Interviewer: The target is a bacterial luciferase-like domain-containing protein: MEQLGKTTRPIGIHSPGFVATTDAEAQETLWPHYQTMFGRLGRERGWLPTTKDRYLEEIHHGSLYVGSPETVAKKIATTMRDLKIQRFDMKYSTGPVPHQALLTCIQLYGEKVIPMVHELLKA

The starting minibinder is: MSEELEKAVEEFLAEVEAEGLFDDPDGDFYEMIGVDFDGVPTVSGPVASIIDRYAEKVKDLSPEERVKFFIIAIVAALEKYAERQ

How does it sit?

Designer: Its first strand and the following loop pair with target Q86, F88 and M90 through backbone hydrogen bonds, while its third helix lies against the target's helical surface from H99 to G110. All structures and outcomes here are model predictions, untested by experiment. Edited residues are the binder's, and their partners are the target's.

Interviewer: What do L78I and E79M do?

Designer: In the third helix, L78 touches L102, and E79 meets H99 and L103. This mutant is predicted to bind more weakly. It has no reliable placement, so the cause is unclear.

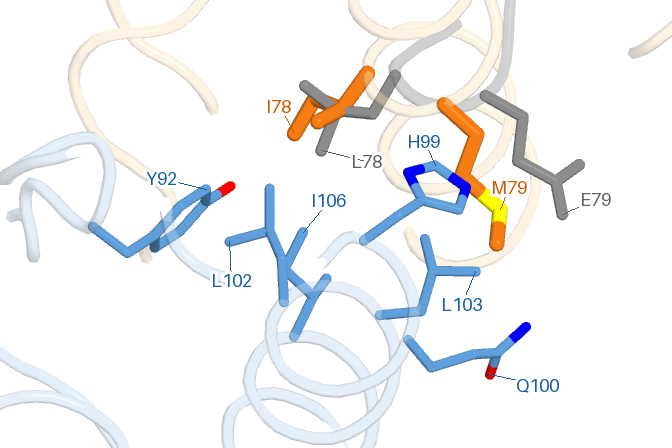
L78I and E79M overlaid on the earlier pose near target H99, L102 and L103, with old side chains gray, new ones orange and target residues blue. Here and below, any dashes link polar atoms that lie close in one sampled model; the text counts only contacts that most of the models share.

Interviewer: And D38S with E79Y?

Designer: The loop backbone at D38 hydrogen-bonds to H118; E79 lies against H99 and L103. The pair is expected to reduce affinity. Docking is uncertain, leaving no contacts to interpret.

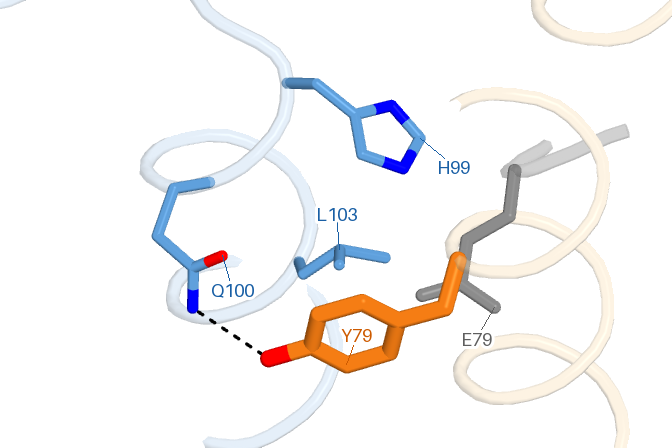
E79Y beside target H99, Q100 and L103.

Interviewer: What about Y30E and V43D?

Designer: Loop residue Y30 rests on K91, while V43, in the second strand, has no consistent partner. The modelled interaction gets weaker. No dependable pose emerges, though charge at V43 might disturb the binder's own fold.

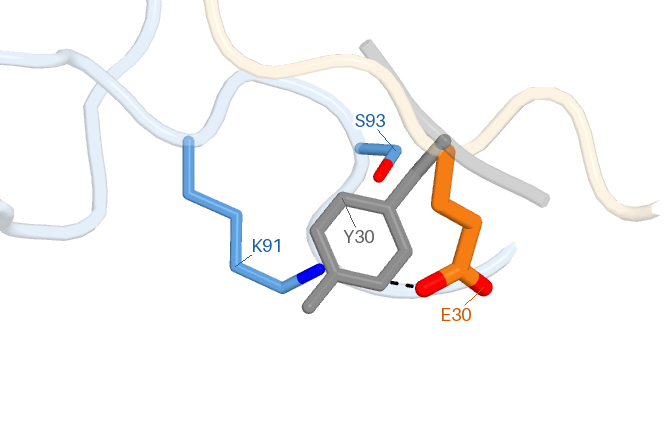
Y30E near target K91 and S93.

Interviewer: How do F37V and I71V fare?

Designer: F37 pairs its backbone with Q86 and touches L121; helical I71 meets Q107 and G110. The edits are predicted to improve binding, and this becomes the parent sequence, the baseline for comparison. Both valines keep those contacts. Binder S44 gains a hydrogen bond to R87 and binder I74 reaches I106, although binder G34 loses its bond to D89. Smaller side chains may allow closer seating.

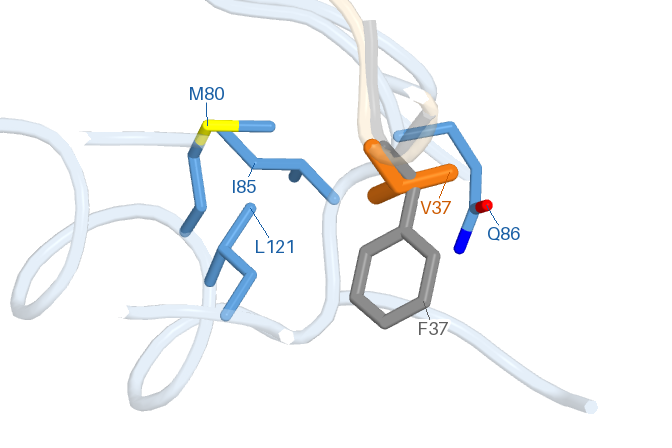
F37V among target M80, I85, Q86 and L121.

Interviewer: And Y30I with V75I?

Designer: Y30 now touches Y92 and S93, with a backbone bond to Y92; helical V75 touches L103. This mutant is predicted to bind much more tightly and becomes the parent sequence. I30 keeps only side-chain contact with Y92, while I75 adds Q107. Better filling between the helices could contribute, but neither edit is isolated.

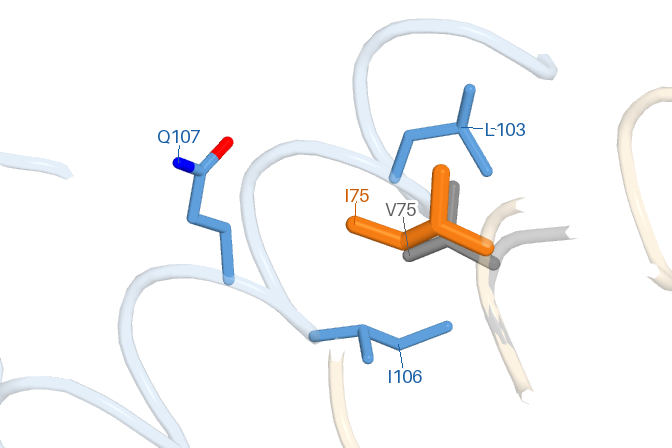
V75I beside target L103, I106 and Q107.

Interviewer: What happens with E31N, D38E, P41R and L78V?

Designer: Strand residues E31 and P41 only graze the target, D38 bonds to H118, and L78 touches L103. The combination is computed to be strongly unfavorable. N31 gains a backbone bond to Y92 and V78 retains L103, but E38 loses its bond. R41 sits near R87, suggesting repulsion between positive charges.

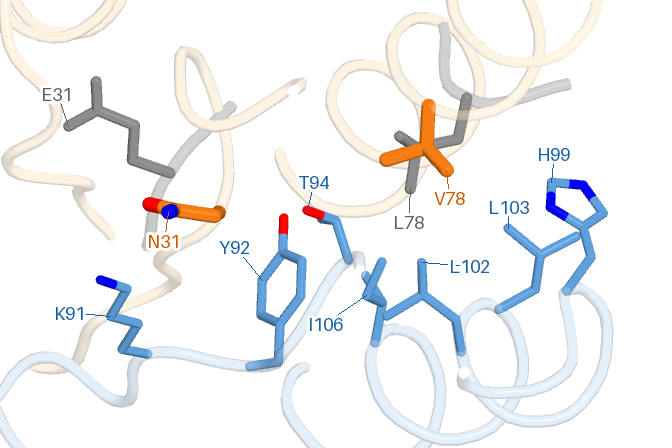
L78V and E31N with target K91, Y92 and L103.

Interviewer: Take E31A, V35L, S44A and I75V.

Designer: E31 skims Y92, V35 pairs with F88 and touches I114, S44 hydrogen-bonds to R87 and D89, and I75 meets L103 and Q107. Together these are expected to reduce affinity. L35 adds V117, but alanine lacks the hydroxyl for S44's bonds and V75 loses Q107. Those losses probably outweigh the gain.

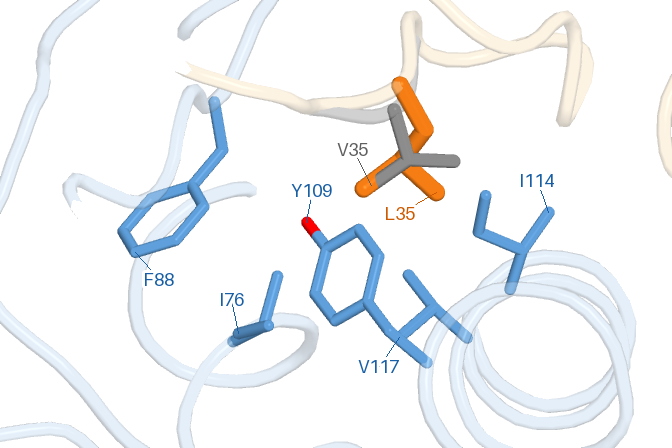
V35L among target F88, I114 and V117.

Interviewer: What about G34M and L78E?

Designer: G34 lies lightly along the target strand, and L78 rests on L103. The modelled interaction gets much weaker. M34 reaches R87 and D89, apparently crowding binder T42, which loses both. E78 still touches L103, a hydrophobic neighbor likely ill suited to charge.

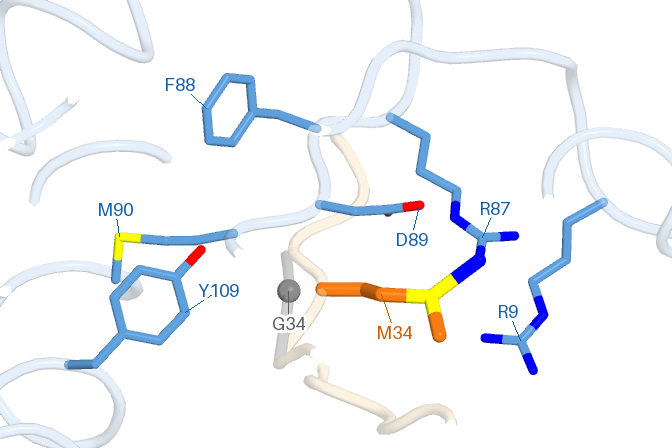
G34M beside target R87, F88 and D89.

Interviewer: And M32V, G34P, F70K and I74V?

Designer: M32 spans H14, D89, M90 and K91, with G34 just along the strand. Helical F70 has no regular partner, and I74 touches I106. The set is predicted to impair binding severely. The pose is unresolved, but proline, lacking an amide hydrogen, could disrupt the binder's strand.

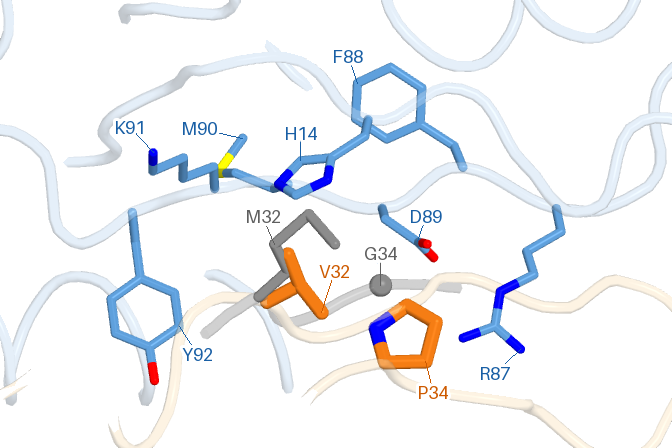
M32V and G34P near target H14, D89, M90 and K91.

Interviewer: How about V37F with G39Q?

Designer: V37 pairs with Q86 and touches L121, while G39 brushes I114 and H118. A large reduction in affinity is expected. Q39 reaches H118, but F37 lacks the backbone bond, and binder D38, T42 and S44 lose hydrogen bonds. Phenylalanine made that backbone bond in the starting design, so the glutamine or the combination may strain this turn.

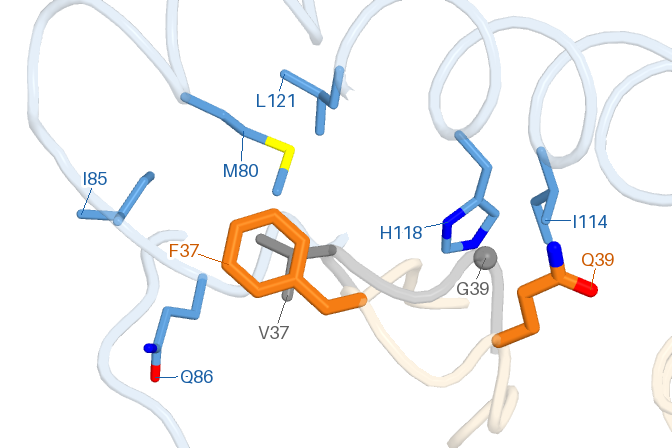
V37F and G39Q near target Q86, H118 and L121.

Interviewer: And D38Q with V67A?

Designer: D38 bonds to H118, and V67, in the third helix, touches G110. This mutant is predicted to bind more weakly. Q38 keeps the bond, whereas A67 scarcely reaches G110, so lost packing is a plausible cause.

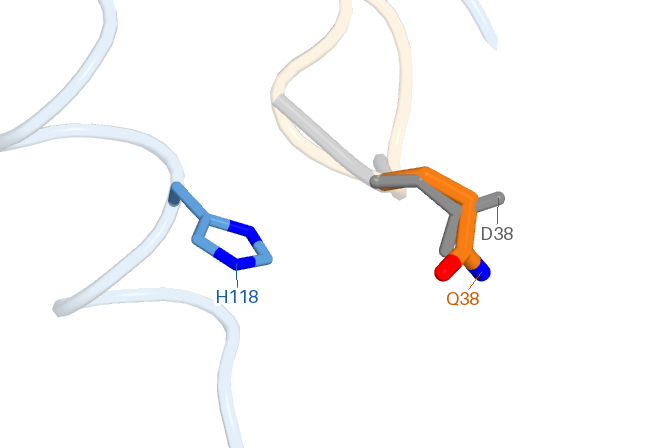
D38Q beside target H118.

Interviewer: What do V67I, I74L, E79R and A82R do?

Designer: Along the third helix, V67 meets G110, I74 meets I106, E79 meets L103, and A82 grazes H99. They are expected to enhance affinity, and the mutant becomes the parent sequence. I67 adds I114 and P115, R82 rests against H99, and L74 and R79 keep their partners. Broader coverage probably helps, though the credit cannot be divided.

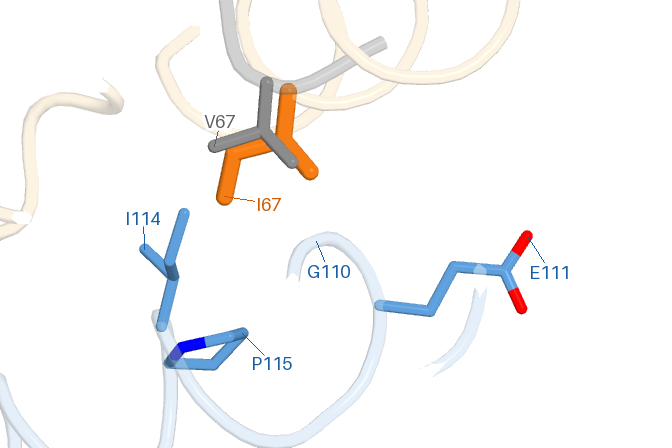
V67I among target G110, I114 and P115.

Interviewer: What about T42E and L78F?

Designer: Strand residue T42 touches R87 and hydrogen-bonds to D89; L78 touches L103. The pair is computed to be very unfavorable. E42 forms a salt bridge with R87, but its D89 bond and both of binder S44's bonds disappear. F78 shifts to Y92, L102 and I106, while binder I75 loses I106. The larger side chains seem to displace useful contacts.

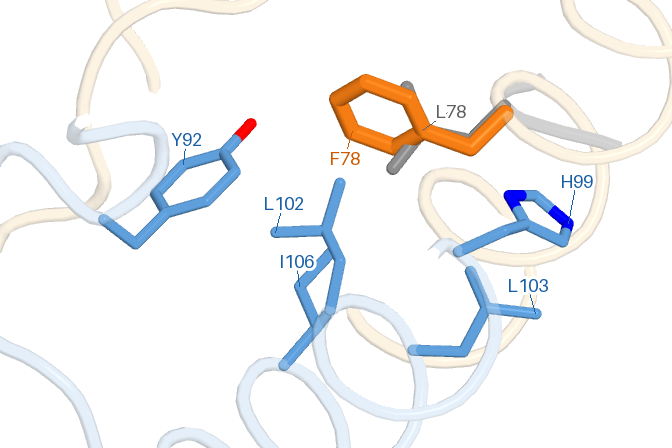
L78F among target Y92, L102, L103 and I106.

Interviewer: And E19K with P63Q?

Designer: Neither E19, in the first helix, nor P63, in the third, has a steady partner. Predicted binding is essentially unchanged, so the parent sequence stays. K19 remains uninvolved, and Q63 hydrogen-bonds to H118, perhaps too exposed to water to matter.

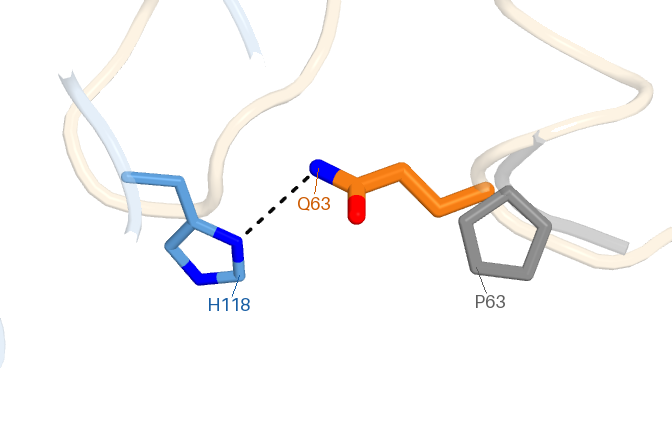
P63Q beside target H118.

Interviewer: How do E31D, I33R, V71A and I75L fare?

Designer: E31 skims the target; I33 pairs with M90 and touches Y92, I106 and Y109. V71 meets Q107 and G110, and I75 meets L103 and I106. The modelled interaction gets far weaker. No trustworthy pose remains, but arginine in I33's hydrophobic site is a likely contributor.

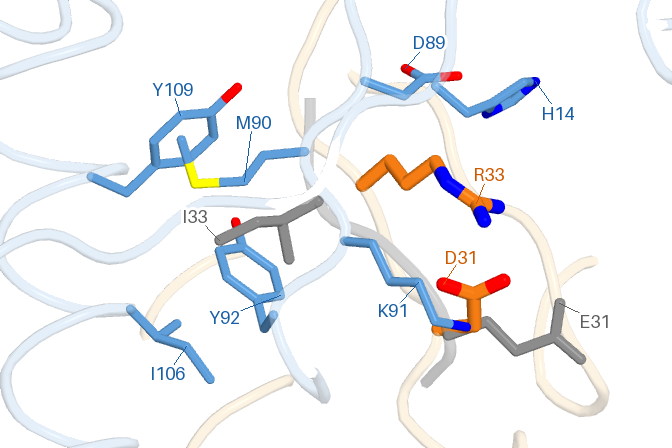
I33R and E31D near target M90, Y92, I106 and Y109.

Interviewer: And E6R with P63Q?

Designer: E6, in the first helix, has no consistent contact, and neither does P63. The pair is computed to be roughly neutral and is not kept. R6 finds no partner, and Q63 again bonds to H118 without evident benefit.

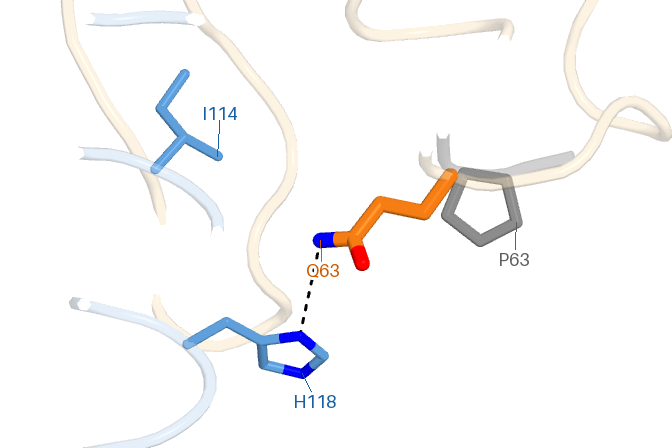
P63Q near target I114 and H118.

Interviewer: Which design comes out best?

Designer: The one carrying Y30I, F37V, V67I, I71V, I74L, V75I, E79R and A82R. It is predicted to bind much more tightly than the start, with a confidently modelled interface: MSEELEKAVEEFLAEVEAEGLFDDPDGDFIEMIGVDVDGVPTVSGPVASIIDRYAEKVKDLSPEERIKFFVIALIAALRKYRERQ

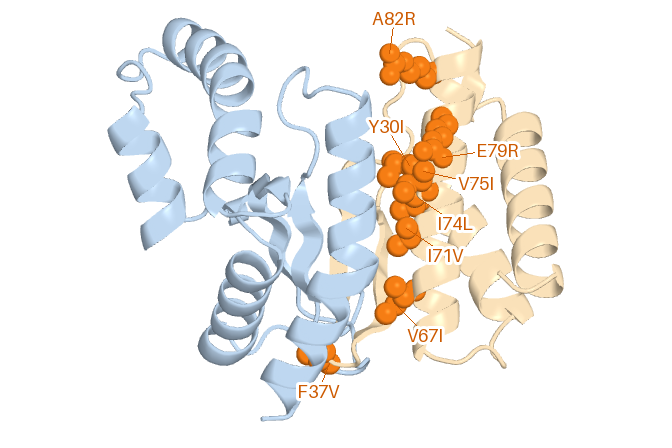
The final complex, with the target pale blue, the binder pale orange and side chains differing from the start as orange spheres.

Interviewer: What does this target want from a binder?

Designer: The predictions favor backbone pairing from binder I33, V35 and V37 to target M90, F88 and Q86, with hydrophobic side chains there and at binder 30 and 32. They favor glycine at binder 34 and 39, and small hydroxyl residues at 42 and 44 facing R87 and D89. On the third helix, medium aliphatic residues at 67, 71, 74, 75 and 78 cover the target from L103 to P115, with arginines at 79 and 82 accommodated at the edge.

Since edits come in groups, the warnings are inferences: avoid charge in the hydrophobic patch, positive charge beside R87, proline in the pairing strand, and bulk that displaces existing hydrogen bonds.